# Reading edits to a minibinder against a CinA family protein

The target is a CinA family protein.

Target sequence: MTKAMREHAIATLVHDLGKLLLPGHFKIATAESCTGGMLACAIVSDIDASSILERAFVVYSVDAKCDMLGLERDRVEECGGVAKDVAIAMATSALQKSGADLAVAITGFAGPREGNEEVGLIHIATAYAQGVRHKALHLGDIGRKAACEQAVAAALEMMIEVSHAFFAARTSA

Starting binder sequence: SIPTLKIQSFEIKRALKRHKRVLAELQASGKATKEQIDDSKGIVAQYTAILADLQRRLREAEAAQ

Structure prediction before any mutation:
Amino acid sequence: MTKAMREHAIATLVHDLGKLLLPGHFKIATAESCTGGMLACAIVSDIDASSILERAFVVYSVDAKCDMLGLERDRVEECGGVAKDVAIAMATSALQKSGADLAVAITGFAGPREGNEEVGLIHIATAYAQGVRHKALHLGDIGRKAACEQAVAAALEMMIEVSHAFFAARTSA
Amino acid sequence: SIPTLKIQSFEIKRALKRHKRVLAELQASGKATKEQIDDSKGIVAQYTAILADLQRRLREAEAAQ
Repeated sequence: MTKAMREHAIATLVHDLGKLLLPGHFKIATAESCTGGMLACAIVSDIDASSILERAFVVYSVDAKCDMLGLERDRVEECGGVAKDVAIAMATSALQKSGADLAVAITGFAGPREGNEEVGLIHIATAYAQGVRHKALHLGDIGRKAACEQAVAAALEMMIEVSHAFFAARTSA
Repeated sequence: SIPTLKIQSFEIKRALKRHKRVLAELQASGKATKEQIDDSKGIVAQYTAILADLQRRLREAEAAQ
């Protein structure tokens, strides 16, 4: 998938998410590590959808994950901030600290390889009133920006799935 | 667990408070349709029910100690 195709896909997914969440005045919160705020930026770039973003946490460092989101330091250090349970903890803390209806978290090794980490391993989690969901991506070394864009798209897809199940227009049917 | 249920109850209370404010604003605006108001009432009712279930589960967990 080319860069232009990824950017168009992200913009389409943001538009679709906004259509699901705006009618009910639902809000989301984001917690981003490797994507550095790319998801939040994509959301606010859509004028119609932008108001769904209640707040965004950019928690790149170990200190930020612990200080802003209350994650357990020993666990974050042990896994380098990249694990299923860390992504879930990031999403649940973002939900708790924001008063949003839905939170999403992204953490992973986007590249380049600088040790023994699995480049392209991305953990994504959503948190909402009824529970959590998790997905792992195994992208390989496709380039840092491409990995981040695919992670952003996957996070948007997960939020759309949750929104269909729990938020979209069910009361108007 | 009891700590988990307490945290979940707190987060649901925050979401419920915000949706109650949205409903109040729609009712006060004079511009909201009946459909918009009814939808907002449904959302408030949904969060109210989730909170009630969490509070019941918390009471049961505390009684089992």

All structures and binding effects here are computed, not measured.

## 1. His19Arg/Gly42Ala

Does His19Arg/Gly42Ala bind more tightly than the template, the best design so far? No; predicted binding is far weaker, so the starting sequence remains the template. In the binder's first helix, His19 rests against target Phe26 and hydrogen-bonds to target Asp101. Gly42, in its second helix, makes no lasting contact. The edited binder cannot be placed reliably, and this design does not separate the two edits.

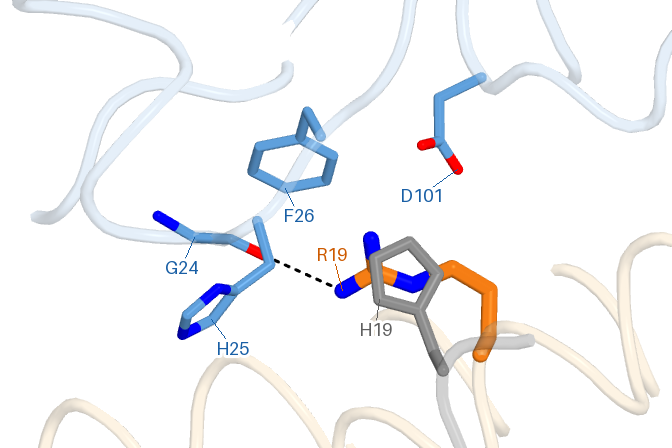
His19Arg near target Phe26 and Asp101, with the old side chain gray, the new one orange and target residues blue. The close-ups each come from a single predicted structure, whose polar contacts are dashed; some don't hold up in repeat predictions, and the text doesn't count them.

## 2. Ile12Ala

Is Ile12Ala affinity-enhancing, affinity-reducing or neutral? It is predicted to reduce affinity and is dropped. Binder Ile12, in the first helix, leans on target Ala129, which the shorter alanine hardly reaches. Binder Arg14 also loses contact with target Lys97 and Ser98, so the cost in this template may extend beyond the edited site.

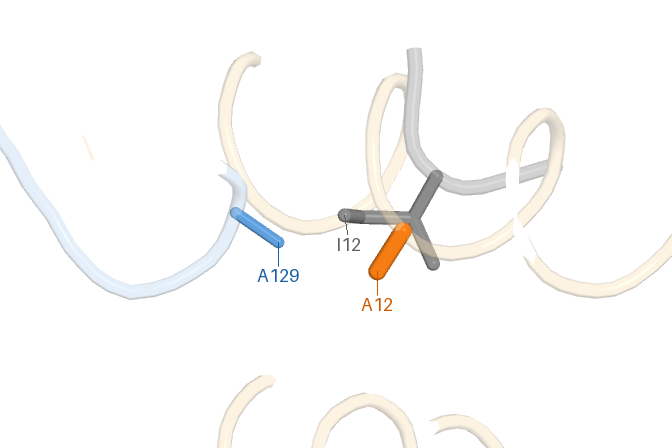
Ile12Ala beside target Ala129.

## 3. Arg18Thr/Ile50Val

Does Arg18Thr/Ile50Val make the binder less sticky? Yes, far less in the prediction, and the template stands. Binder Arg18 forms a salt bridge with target Asp101, lies against Lys27 and hydrogen-bonds to the backbone of His25 and Gly99. Binder Ile50, in the second helix, touches target Ala129. No reliable complex emerges after the edits. Short, uncharged threonine probably cannot replace arginine, though valine may share the blame.

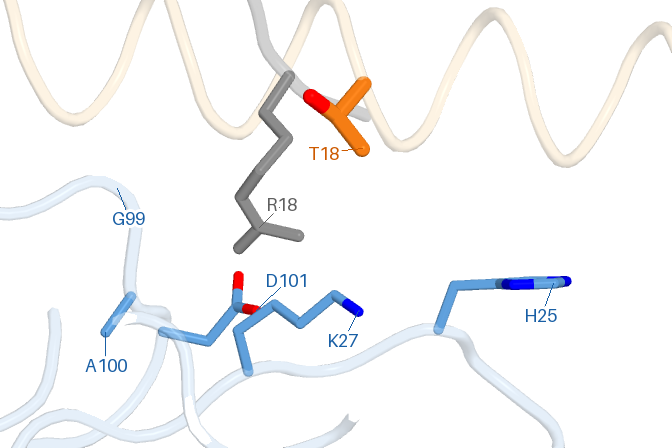
Arg18Thr near target His25, Lys27, Gly99 and Asp101.

## 4. His19Ile

Which binds more tightly, His19Ile or the template? The template, by a wide predicted margin, so binder His19 stays. The variant finds no dependable placement. Isoleucine has neither a ring to lay against target Phe26 nor a polar group for target Asp101, suggesting that this site needs more than hydrophobic bulk.

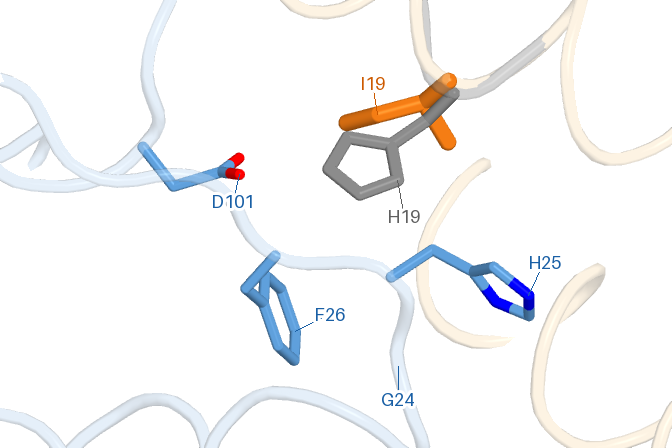
His19Ile laid onto the earlier design's pose, near target Phe26 and Asp101.

## 5. Asp39Ser

Does Asp39Ser damage binding? It doesn't; predicted binding is stable, and the template is retained. Binder Asp39, in the second helix, only grazes target Pro23 and Gly24, while serine makes no persistent contact. There seems to be little to lose.

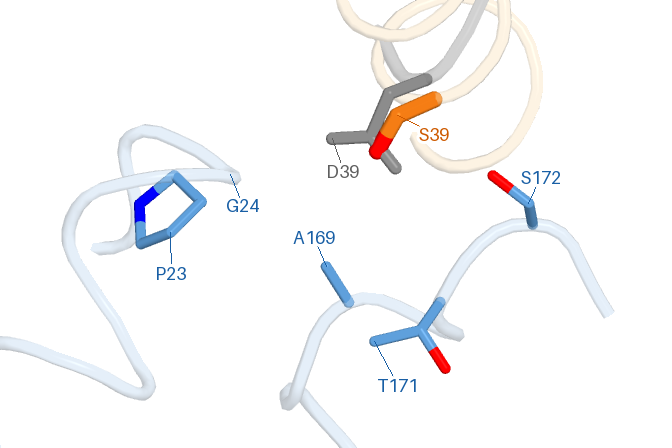
Asp39Ser near target Pro23 and Gly24.

## 6. Asp39Glu

Does Asp39Glu bind more tightly than the template? No, modelled binding is essentially unchanged, and the edit is set aside. Glutamate keeps the negative charge and reaches farther, but merely brushes target Ala169 as well as Pro23 and Gly24.

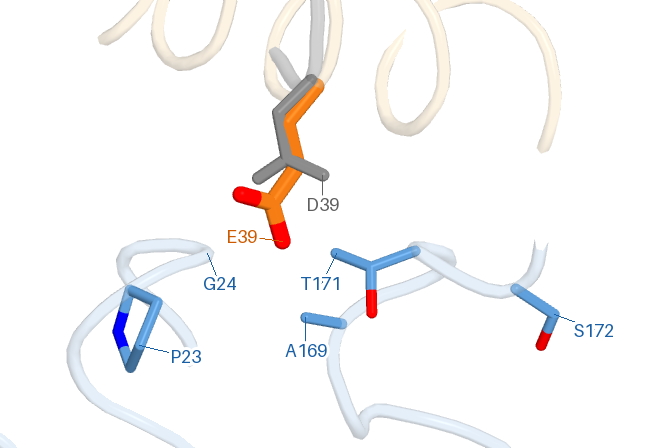
Asp39Glu near target Pro23, Gly24 and Ala169.

## 7. Asp39Ile

Does Asp39Ile raise affinity, lower it or leave it alone? It raises predicted affinity and becomes the template. Like aspartate, isoleucine only skims target Pro23 and Gly24, so its own contacts do not explain the gain. Elsewhere, binder Gln36 meets target Pro23, binder Ile43 meets target Phe166, and binder Arg14 shifts a backbone hydrogen bond from target Lys97 to Ser98 while leaving the like-charged target Arg55. The binder may be settling differently.

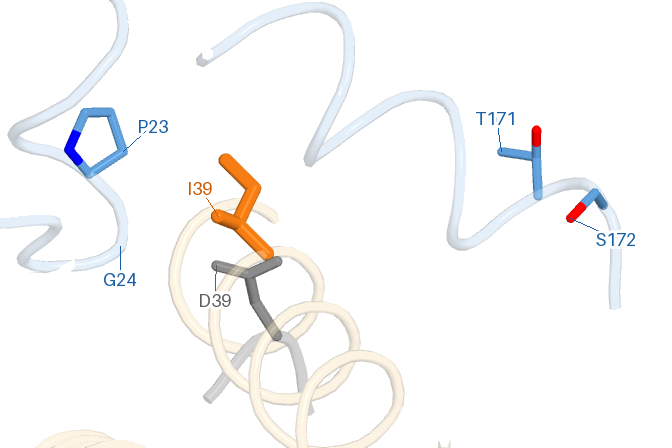
Asp39Ile near target Pro23 and Gly24.

## 8. Glu11Val/Ala15Asn

Is the binder less sticky with Glu11Val/Ala15Asn? No, it is predicted to be stickier, and both first-helix edits carry forward. Binder Glu11 touches target Gln96, whereas valine also engages the hydrophobic Leu95. Binder Ala15 scarcely reaches target Asp101, whereas asparagine hydrogen-bonds to the backbone of target Ala100, as binder Arg14 now does too. Nonpolar packing, backbone bonding or both could account for the improvement.

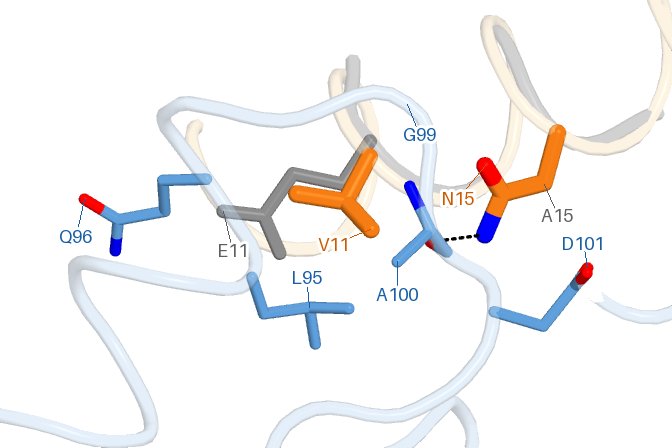
Glu11Val/Ala15Asn near target Leu95, Gln96, Ala100 and Asp101.

## 9. His19Arg

Which holds the target more tightly, His19Arg alone or the template? The template is predicted to be far tighter and stays. Arginine forms a salt bridge with target Asp101 and hydrogen-bonds to the backbone of target Gly24 and His25, but gives up histidine's packing against target Phe26. A compact ring that both packs and hydrogen-bonds appears to suit this site better than either arginine or isoleucine.

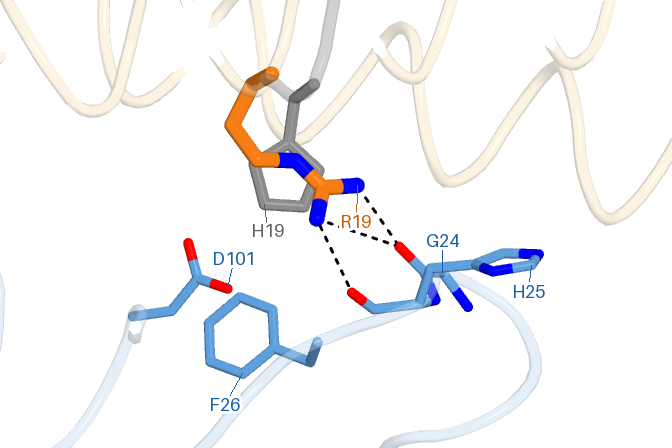
His19Arg among target Gly24, His25, Phe26 and Asp101.

## 10. Leu26Tyr/Tyr47Lys

Does Leu26Tyr/Tyr47Lys harm binding? It does; computed binding suffers, and neither edit is kept. Binder Leu26, in the first helix, grazes target His25, which tyrosine both packs against and hydrogen-bonds to. In the second helix, Tyr47Lys trades a hydrogen bond to target Asp101 and packing against target Phe166 for a salt bridge with Asp101. Binder Asn15 and Gln46 also lose their bonds to the target backbone. Losing the ring at 47 may outweigh the gains, but neither edit is tested alone.

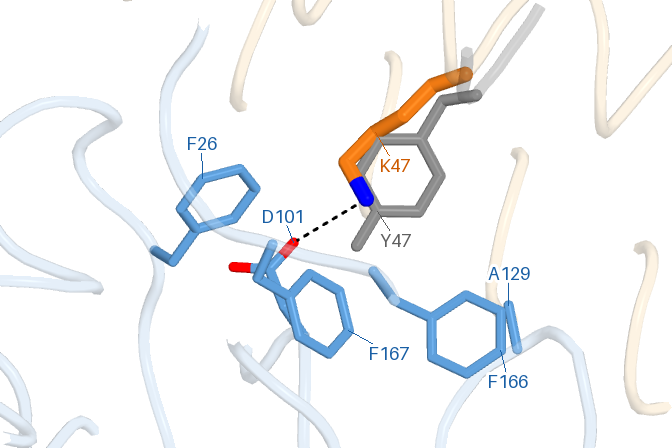
Tyr47Lys near target Asp101 and Phe166.

## 11. Ile39Tyr/Gln46Glu

Does Ile39Tyr/Gln46Glu tighten binding? No, the prediction is about the same, so the template holds. Tyrosine keeps isoleucine's contact with target Pro23, adds Gly24 and Thr171, and hydrogen-bonds to the target backbone at Phe167. Farther along the second helix, Gln46Glu exchanges packing and a backbone hydrogen bond with target Phe166 for a salt bridge with target Arg170. Gains and losses may cancel.

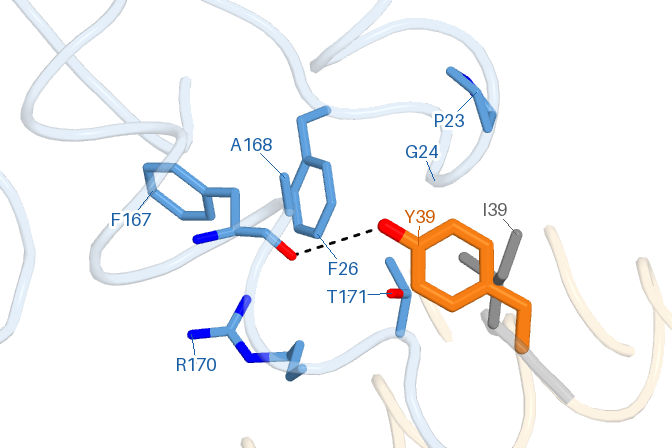
Ile39Tyr near target Pro23, Gly24, Phe167 and Thr171.

## 12. Ile7Asn/Val22Ile

Is Ile7Asn/Val22Ile favorable, unfavorable or neutral for affinity? It is predicted to be neutral and is not adopted. Before and after these first-helix edits, binder position 7 touches target Gln96 and position 22 touches target His25. Both sites seem to tolerate some variation.

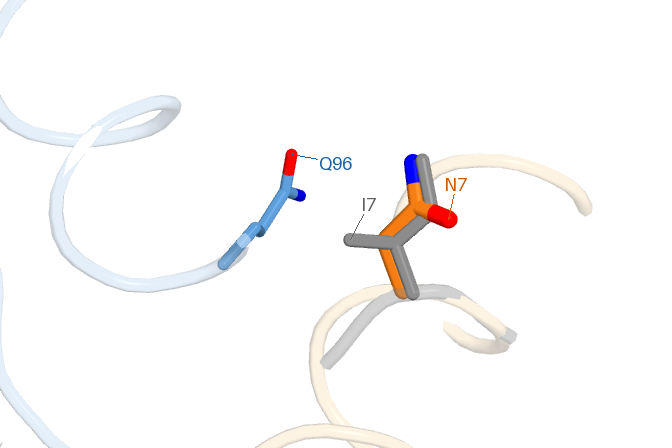
Ile7Asn beside target Gln96.

## 13. Ile39Glu/Gln46Glu

Does the binder lose stickiness with Ile39Glu/Gln46Glu? No, it is modelled as about equally sticky, and the template remains. Binder position 39 moves from target Pro23 to Ala169, while position 46 again gives up target Phe166 for a salt bridge with Arg170. That charge pair brings no net benefit in either combination, perhaps because it replaces useful contacts.

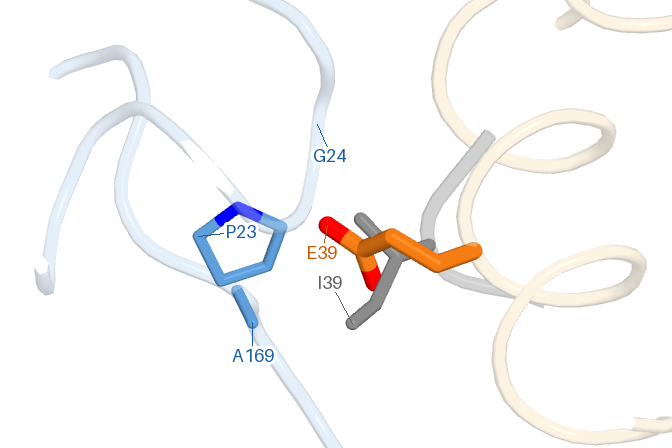
Ile39Glu near target Pro23, Gly24 and Ala169.

## 14. Ile12Ala/Ile43Val

Which binds more tightly, Ile12Ala/Ile43Val or the template? The variant is predicted to, and it becomes the template. Alanine at 12 largely lets go of target Ala129, and valine at 43 keeps target Phe26 but loses Gly24. Meanwhile, binder Ile7, Gln8 and Phe10 gain contacts with target Thr92, Ala129 and Gln96, respectively. Smaller side chains may let the first helix seat differently. Since Ile12Ala alone is unfavorable in design 2, its effect may depend on Val43 or the intervening edits.

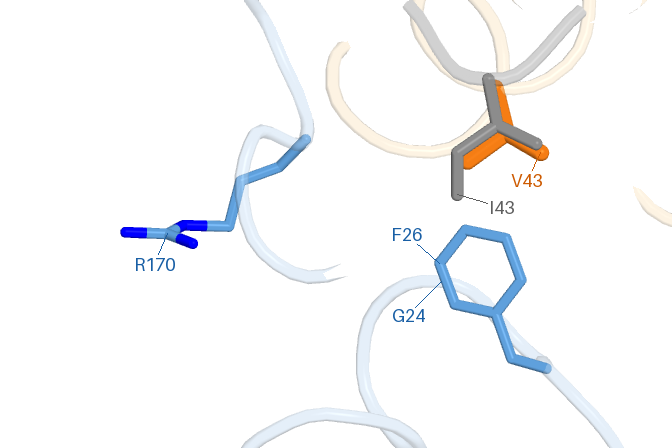
Ile43Val near target Gly24 and Phe26.

## 15. Ala12Gly/Arg14Lys

Does Ala12Gly/Arg14Lys damage binding? It doesn't; expected binding holds steady, and the template is unchanged. Glycine, like alanine, hardly meets target Ala129. Lysine preserves arginine's hydrogen bonds to the backbone of target Leu95, Gln96 and Ser98, though it loses Gly99 and Ala100. Either long, positive side chain seems able to serve this stretch of backbone.

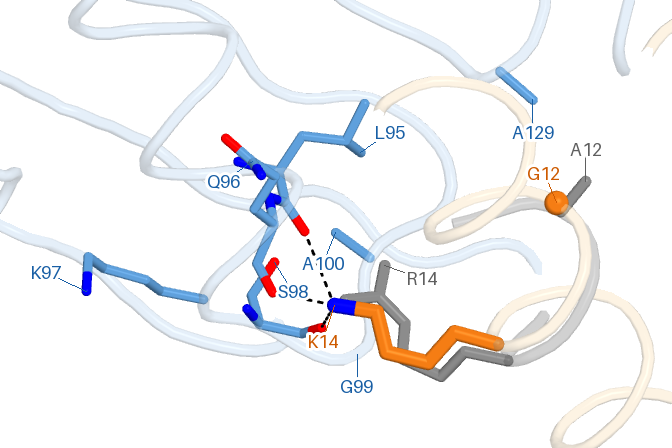
Ala12Gly/Arg14Lys near target Leu95, Gln96, Ser98 and Ala129.

## 16. Asp38Asn/Leu54Pro

Does Asp38Asn/Leu54Pro grip the target more tightly? No; predicted binding is weaker, and both edits are dropped. Binder position 38 has no stable contact in either form. Proline loses leucine's faint touch on target Ala129, and binder Gln8 loses that partner too. Because proline lacks a backbone amide hydrogen, it may disturb the second helix, although this pair does not isolate it.

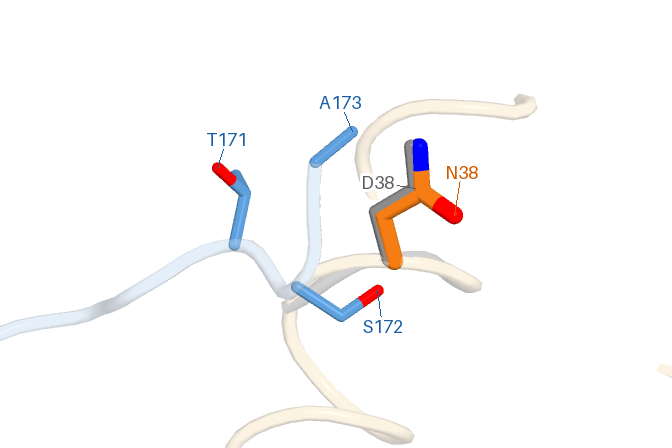
Asp38Asn near target Thr171, Ser172 and Ala173.

## 17. Ile7Phe/Asp38Tyr

Does Ile7Phe/Asp38Tyr enhance affinity, reduce it or neither? Neither, by prediction, so the template stays. Phenylalanine keeps isoleucine's contacts with target Thr92 and Gln96 and adds Leu95. Tyrosine gives the previously unengaged binder position 38 packing and a backbone hydrogen bond with target Ala173. That chain end may be too mobile to reward contact.

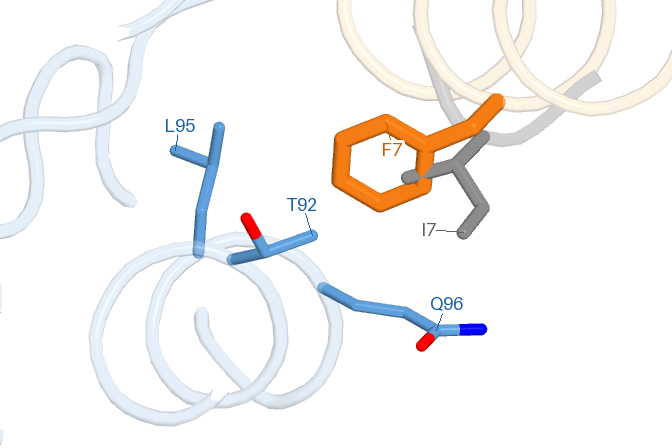
Ile7Phe near target Thr92, Leu95 and Gln96.

## What this target wants from a binder

Design 14 is the overall best, with far better predicted binding than the start. It carries Glu11Val/Ile12Ala/Ala15Asn/Asp39Ile/Ile43Val.

Final binder sequence: SIPTLKIQSFVAKRNLKRHKRVLAELQASGKATKEQIDISKGVVAQYTAILADLQRRLREAEAAQ

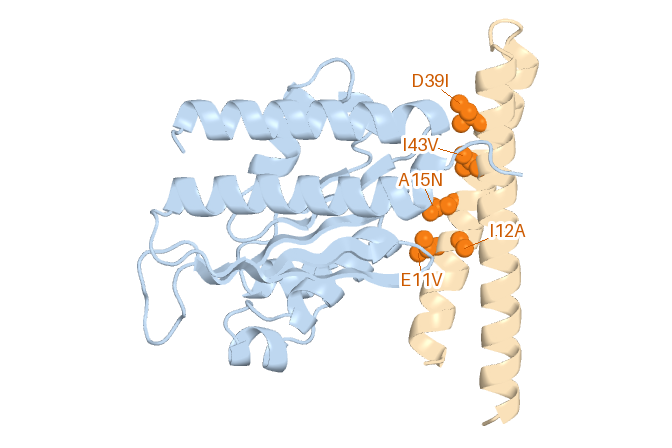
The final complex, with the target pale blue, the binder pale orange and side chains that differ from the start as orange spheres.

The predictions favor a polar core around target Asp101: a salt bridge from binder Arg18 and hydrogen bonds from binder His19 and Tyr47, with the histidine also against target Phe26. Nearby, they favor hydrogen-bond donors facing the target backbone from Leu95 to Ala100, supplied by arginine or lysine at binder position 14 and asparagine at 15.

Around this core, the favored design uses modest nonpolar side chains: binder Val11 against target Leu95 and Ala129, Val22 against target His25, Ile39 against target Pro23, and Val43 against target Phe26, together with a small residue at 12. Binder positions 7 and 38 appear permissive.

The predictions argue against arginine or isoleucine at 19 and, from paired edits only, against shortening Arg18, replacing Tyr47 with lysine or putting proline in the second helix. Extra salt bridges and aromatic contacts at the edge bring no predicted gain in the combinations tried.